# Reshaping a minibinder against the sigma 54 modulation protein of Myxococcus xanthus

The starting design was a helical minibinder of 73 residues, with its first two helices laid across the strands and loops of the Myxococcus xanthus sigma 54 modulation protein.

Target sequence: MNRALQITYRGMETSEALSEHIRDHAGKLEQFYDGIVGCHVVVEEPHRHKQHGRHFHVRVDVSVPGRNIVASRDPQARTGHEDAYQAVTEAFDAARRQLQHYADALNTHHG

Starting binder: SEEEEEDERLIREMYAVADRGLNRLQDIGEERGIVFSFAEREQFYEIVYEYDSLEEVKEAVRRLAERLLREKQ

Predicted starting complex, target first:
Amino acid sequence: MNRALQITYRGMETSEALSEHIRDHAGKLEQFYDGIVGCHVVVEEPHRHKQHGRHFHVRVDVSVPGRNIVASRDPQARTGHEDAYQAVTEAFDAARRQLQHYADALNTHHG
Amino acid sequence: SEEEEEDERLIREMYAVADRGLNRLQDIGEERGIVFSFAEREQFYEIVYEYDSLEEVKEAVRRLAERLLREKQ
């Protein structure tokens, strides 16, 4: 469990089920890379553009020394009632991949 | 529908512009030893809320990046 995890909902109601899903992923990410200093997840539904349906966007903003790794999931991946849930999963997958590249680059420069 | 698909494409592209602008800013910041705050990084995504067209988003992202670099020197 990462005490530095913050979850922000914009343009939508909070969801404890979704928050628990986020906490699970953040925990796995922290186990993946121990250099993580903090994590802030934003889940938003920008109503300005929702003339023709629901639209979710998720950002996973991971703090490491000297940089933030920001990975996001766009609405293209929407599928029914679980769009936000899937977007969170995919955003964390993207964050993990970017974090892997960051970690690999550090090892290459030191190695 | 075609209209819904076009709206989704527009929104996706607006977020992509914000993502690219922030990543470019952070690349420059890393070279100069500058770290941007969560609030500063989030401003790139607030632009998507505030504007109706891709061209407006592109210009706003550019201006934001320039402003933040000036403020940090």

The binder's first helix ran from the target's loops around His52 and Gln76, past Val70, to Arg67. Its second helix covered the sheet, where binder Glu42 paired with target Arg10 and Arg59. All structures and binding effects here were computed, not measured. Each design was compared with its parent, the best design up to that point.

## M14F

With M14F, recognition of the target was predicted to continue essentially unaltered. Met14, on the first helix, had rested against the target's His49, whereas phenylalanine found no lasting partner. That loop contact seemed dispensable, and the parent stayed.

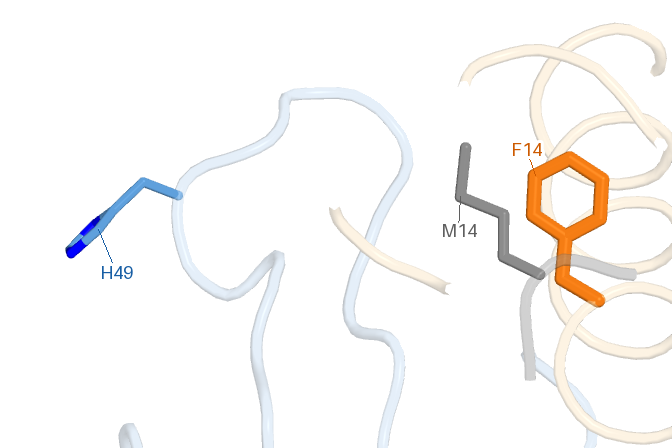
M14F near target His49, with the old side chain gray, the new one orange and target residues blue. Each close-up shows one of several predicted models, with close polar atoms joined by dashes; the text follows the consensus of the predictions, so the two can differ.

## D52N

D52N had no appreciable effect on predicted binding and was not kept. Asp52, in a binder loop, had formed a salt bridge with the target's Arg48, which neutral asparagine only grazed. The charge pair was apparently worth little.

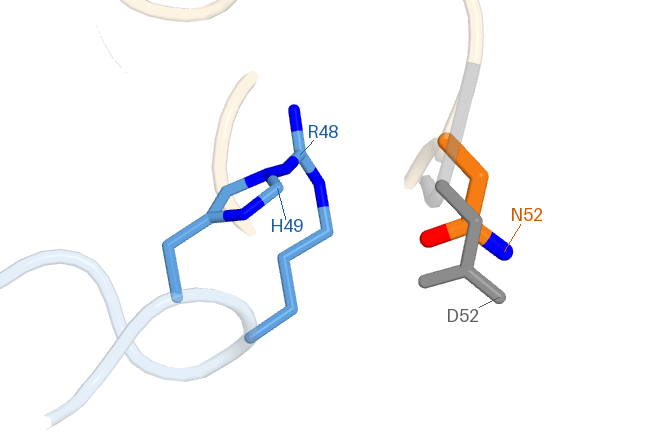
D52N beside target Arg48 and His49.

## R41K and E42P

After R41K and E42P, the binder showed a large loss in predicted affinity and could not be placed reliably. On the second helix, Arg41 had engaged the target's Asp61 and Asn68, and Glu42 its Arg10 and Arg59. Proline removes the charge and disrupts helical hydrogen bonding, making it the likelier culprit, though it was not tested alone.

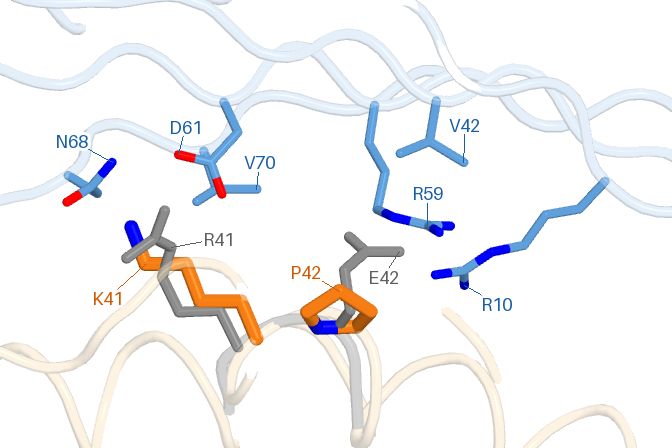
R41K and E42P laid onto the parent's pose, near target Arg10, Arg59, Asp61 and Asn68.

## F38M, E42P and D52E

For F38M, E42P and D52E together, the prediction was severe impairment, again without a trustworthy pose. Binder Phe38 had lain against the target's His40 and Val42, and flexible methionine may have replaced its ring poorly. D52E kept the loop's charge. The recurring proline strengthened suspicion of E42P.

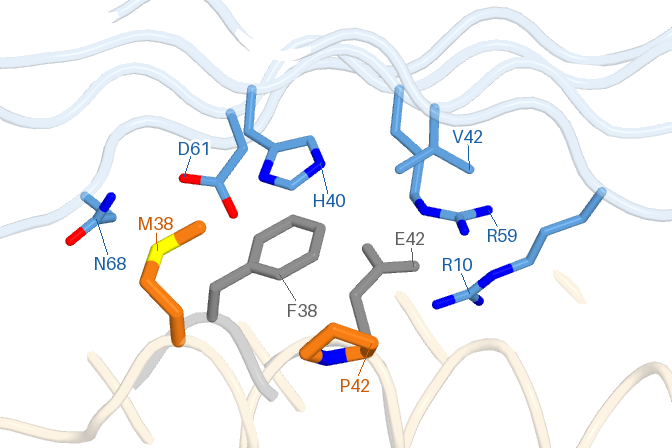
F38M and E42P laid onto the parent's pose, near target Arg10, His40, Val42 and Arg59.

## E8L

Predicted binding after E8L was stronger. Glu8, early in the first helix, had only brushed the target's Pro75, while leucine settled against its His55. A nonpolar side chain probably suited these rings better than a carboxylate. Although binder Asp19 lost its hydrogen bond to target Ser72, this design became the parent.

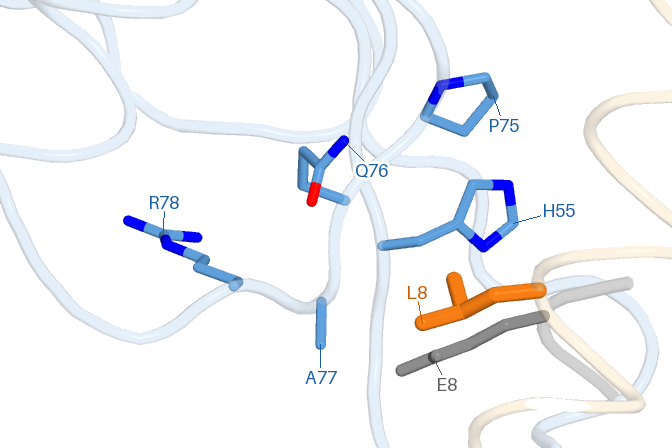
E8L among target His55, Pro75, Gln76 and Ala77.

## R12M and F38T

Next came R12M with F38T, which greatly diminished predicted binding and left the pose uncertain. Binder Arg12 had lain along the target's Asp74 and Pro75, hydrogen bonding to the latter's backbone, which methionine's side chain cannot do. Threonine at 38 is small and a poor helix former, so it may have left target His40 and Val42 uncovered. Either change could have been responsible.

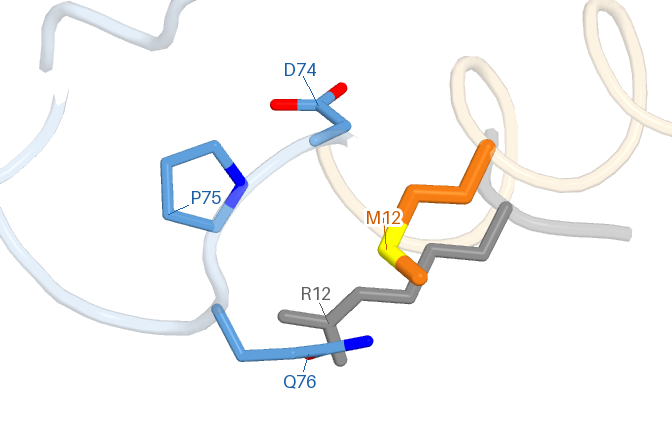
R12M beside target Asp74, Pro75 and Gln76.

## L22Y, E30R and Y45F

With L22Y, E30R and Y45F, modelled recognition deteriorated sharply. Binder Tyr22 still met target Val70, while Phe45 kept target Arg59 but lost Val70. Arg30 put a positive charge beside the target's Arg67, where glutamate had made a salt bridge, and binder Asp27 lost its bridge to that arginine too. Repulsion was a plausible cause, though not an isolated one.

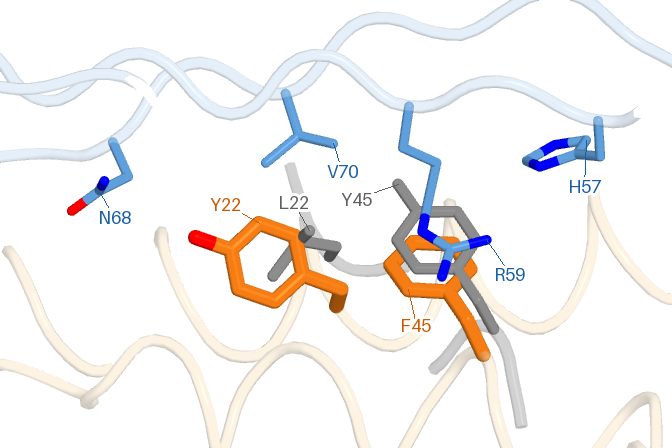
Y45F and L22Y near target His57, Arg59, Asn68 and Val70.

## I11T, Q26L and R41H

I11T, Q26L and R41H were together predicted to be favorable, and all were carried forward. Binder residue 11 moved from the target's His55 and Pro75 to its Arg48. Leu26 gave up glutamine's hydrogen bond to the backbone of target Asn68 but added nonpolar contact with Val70. His41 stayed against Asn68 and held target Asp61 by a hydrogen bond instead of a salt bridge. Better coverage of Val70 may have helped, but the credit could not be divided.

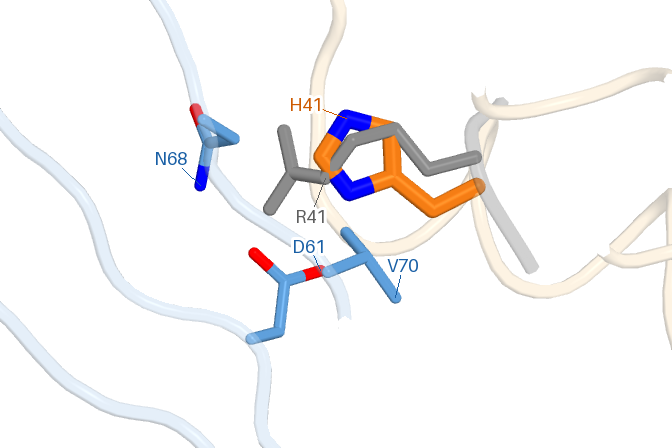
R41H beside target Asp61, Asn68 and Val70.

## R12A and Y51F

After R12A and Y51F, predicted affinity was on a par with the parent, which was retained. Ala12 lost arginine's hydrogen bonds to the target's Pro75 backbone and Gln76. Phe51, in the binder's loop, kept its main-chain bond to target Arg48, which needs no hydroxyl. Arg12 thus looked expendable, pointing toward F38T in the earlier pairing.

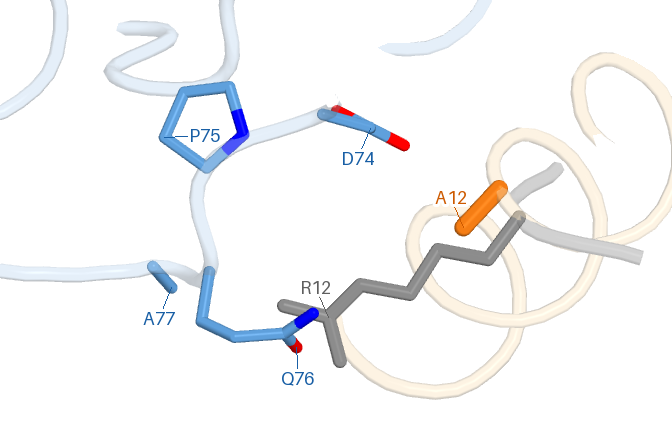
R12A beside target Asp74, Pro75, Gln76 and Ala77.

## E42D and E71A

E42D with E71A brought a large predicted impairment, and no dependable pose emerged. Aspartate keeps the charge but has less reach toward the target's Arg10 and Arg59. Binder Glu71, on the third helix, had made no lasting target contact, so any effect there was presumably indirect.

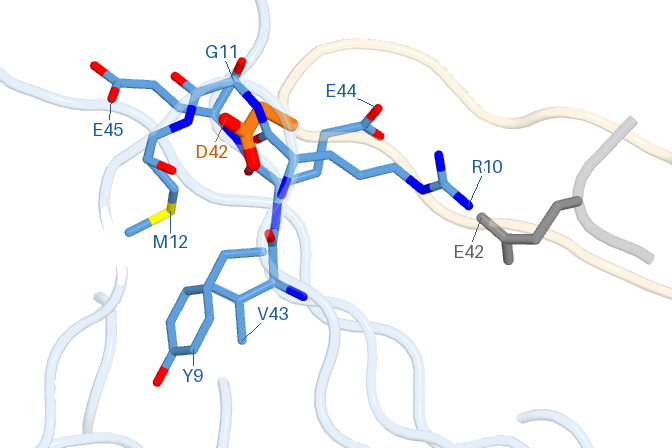
E42D laid onto the parent's pose, with target Tyr9, Arg10, Gly11 and Glu44 among the residues drawn.

## Y45H and Y49W

Modelled binding after Y45H and Y49W was much weaker. On the second helix, His45 hydrogen bonded to the target's Arg59 but left its His57. Trp49 spread beyond tyrosine's footprint on target Glu44 and Pro46 to Arg10, Gly11 and Glu45. First-helix contacts with target Arg48 and Gln76 slipped, so the larger ring may have shifted the binder.

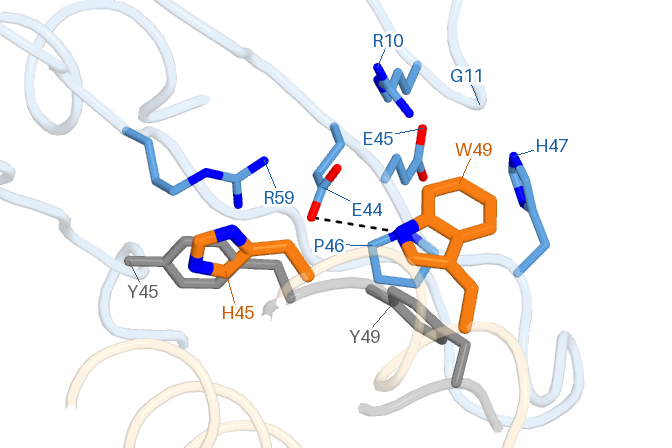
Y49W and Y45H near target Arg10, Glu44, Pro46 and Arg59.

## T11I, H41F and D52E

The next design combined T11I, H41F and D52E, and predicted binding was diminished. Binder Ile11 moved from target Arg48 to Pro46, and Glu52 found no partner. Phe41 reached target Val70 but set a nonpolar ring against Asp61. Losing histidine's hydrogen bond to that carboxylate may have been the cost.

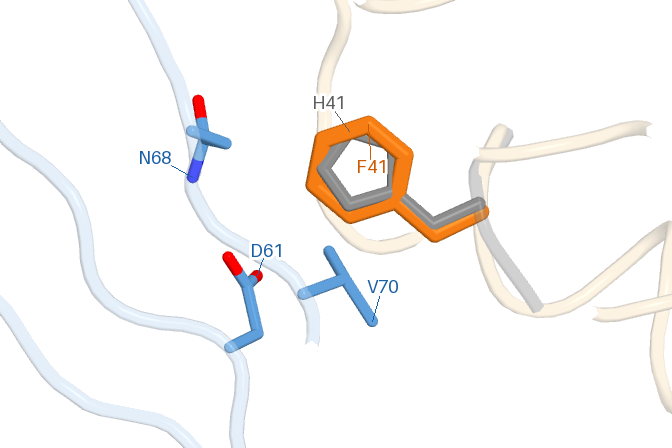
H41F against target Asp61, Asn68 and Val70.

## M14R and Y15Q

With M14R and Y15Q, recognition was predicted to deteriorate greatly. Binder Met14 now lay against the target's Arg48, and arginine, a like charge, found no stable contact. Gln15 still touched target His57 but lost tyrosine's hydrogen bond to Glu44. Since M14F had been tolerated, I suspected the lost tyrosine or the added charge more than the missing methionine.

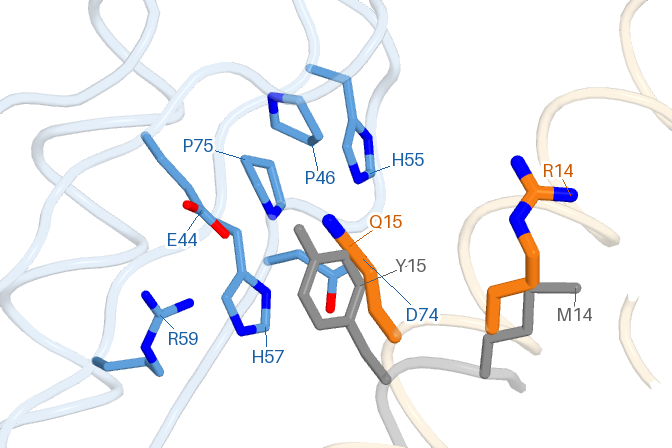
Y15Q and M14R near target Glu44, Pro46, His55, His57 and Pro75.

## D19L and D52Q

D19L with D52Q was computed to be unfavorable. Leu19, midway along the first helix, touched the target's Val70 but gave up aspartate's hydrogen bond to Ser72. Binder residue 52 only grazed target Arg48 before and after, suggesting that the cost lay in losing a polar group at 19.

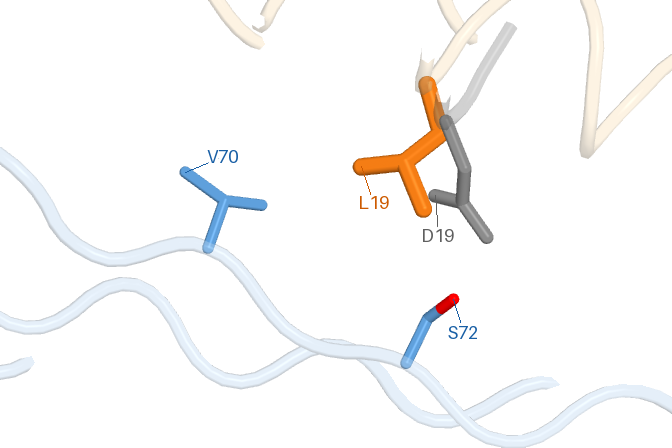
D19L between target Val70 and Ser72.

## D27N, E42D and Y49Q

After D27N, E42D and Y49Q, the binder lost predicted affinity relative to the parent. Asn27 dropped the salt bridge to target Arg67. Gln49 traded ring contact with target Glu44 and Pro46 for hydrogen bonds to Glu44 and nearby backbone. Asp42 still paired with target Arg10 and Arg59, so short reach alone did not explain the earlier result with E71A.

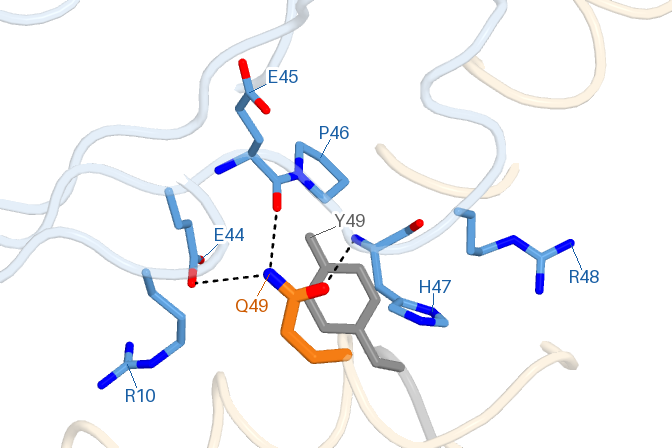
Y49Q near target Glu44, Glu45, Pro46 and His47.

## R12Y, E30I and D52Q

For R12Y, E30I and D52Q, the computed verdict was a large impairment. Binder Tyr12 found new hydrogen bonds to the target's Arg73 and Phe56 backbone, and Gln52 remained peripheral. Ile30 touched target Arg67 but could not pair with its charge. That loss echoed E30R, although tyrosine's bulk may also have mattered.

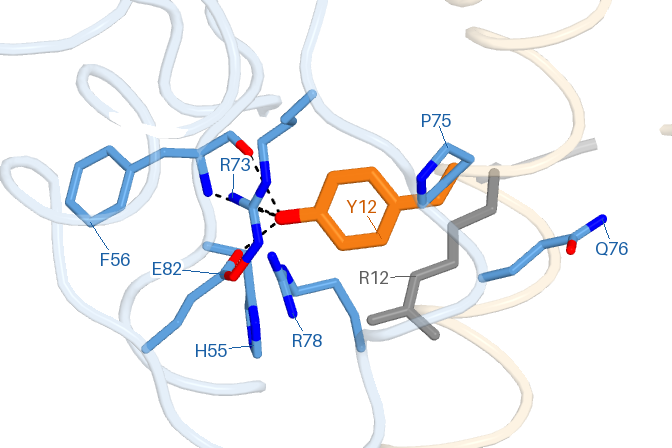
R12Y near target His55, Phe56, Arg73 and Pro75.

## T11L and D19N

Predicted binding after T11L and D19N was stronger, and both were kept. Binder Leu11 left target Arg48 to nestle among Pro46, His49 and Pro75, while Leu8 gained Pro75 and Gln76. Asn19 kept the hydrogen bond to target Ser72 and added one to Asp74, which an amide can donate to but a carboxylate would repel. Either change, or both, could have supplied the gain.

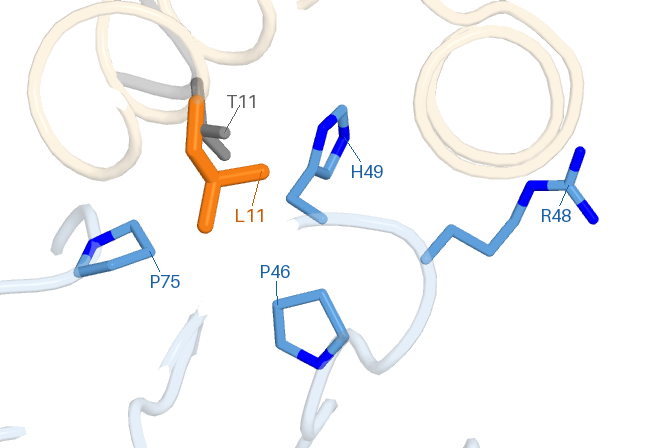
T11L among target Pro46, Arg48, His49 and Pro75.

## What the target wants from a binder

That last design was the best overall, with a confidently modelled interface and predicted binding far better than at the start. It carried E8L, I11L, D19N, Q26L and R41H.

Final binder: SEEEEEDLRLLREMYAVANRGLNRLLDIGEERGIVFSFAEHEQFYEIVYEYDSLEEVKEAVRRLAERLLREKQ

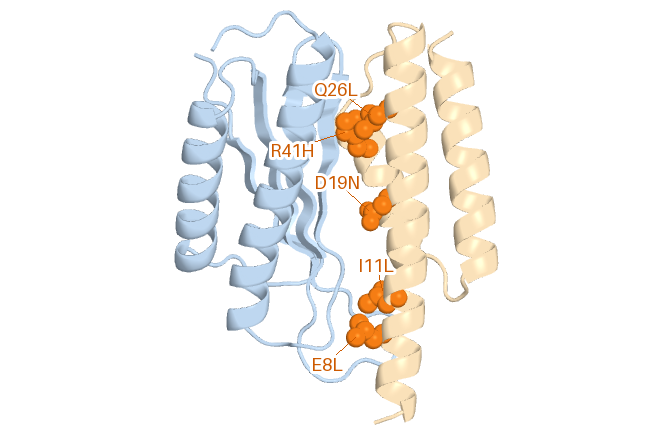
The final complex, with the target pale blue, the binder pale orange and side chains that differ from the start as orange spheres.

On the first helix, the predictions favored leucines at 8 and 11 against the target's histidine- and proline-bearing loops, and at 22 and 26 over its Val70. They favored Tyr15 reaching target Glu44, an amide at 19 for Ser72 and Asp74, and acids at 27 and 30 facing Arg67.

On the second helix, they favored Phe38 over target His40 and Val42, a hydrogen-bond donor such as histidine at 41 for Asp61, and glutamate at 42 for Arg10 and Arg59. Tyrosines at 45 and 49 covered the target's His57 and Pro46 respectively. Binder positions 12, 14, 51 and 52 tolerated at least some substitution.

Most of these preferences were inferred from combined changes. With that caveat, the predictions argued against proline in the second helix, positive charge beside the target's arginines, replacing the interface aromatics at 15, 38, 45 and 49, and purely nonpolar side chains at 19, 30 or 41.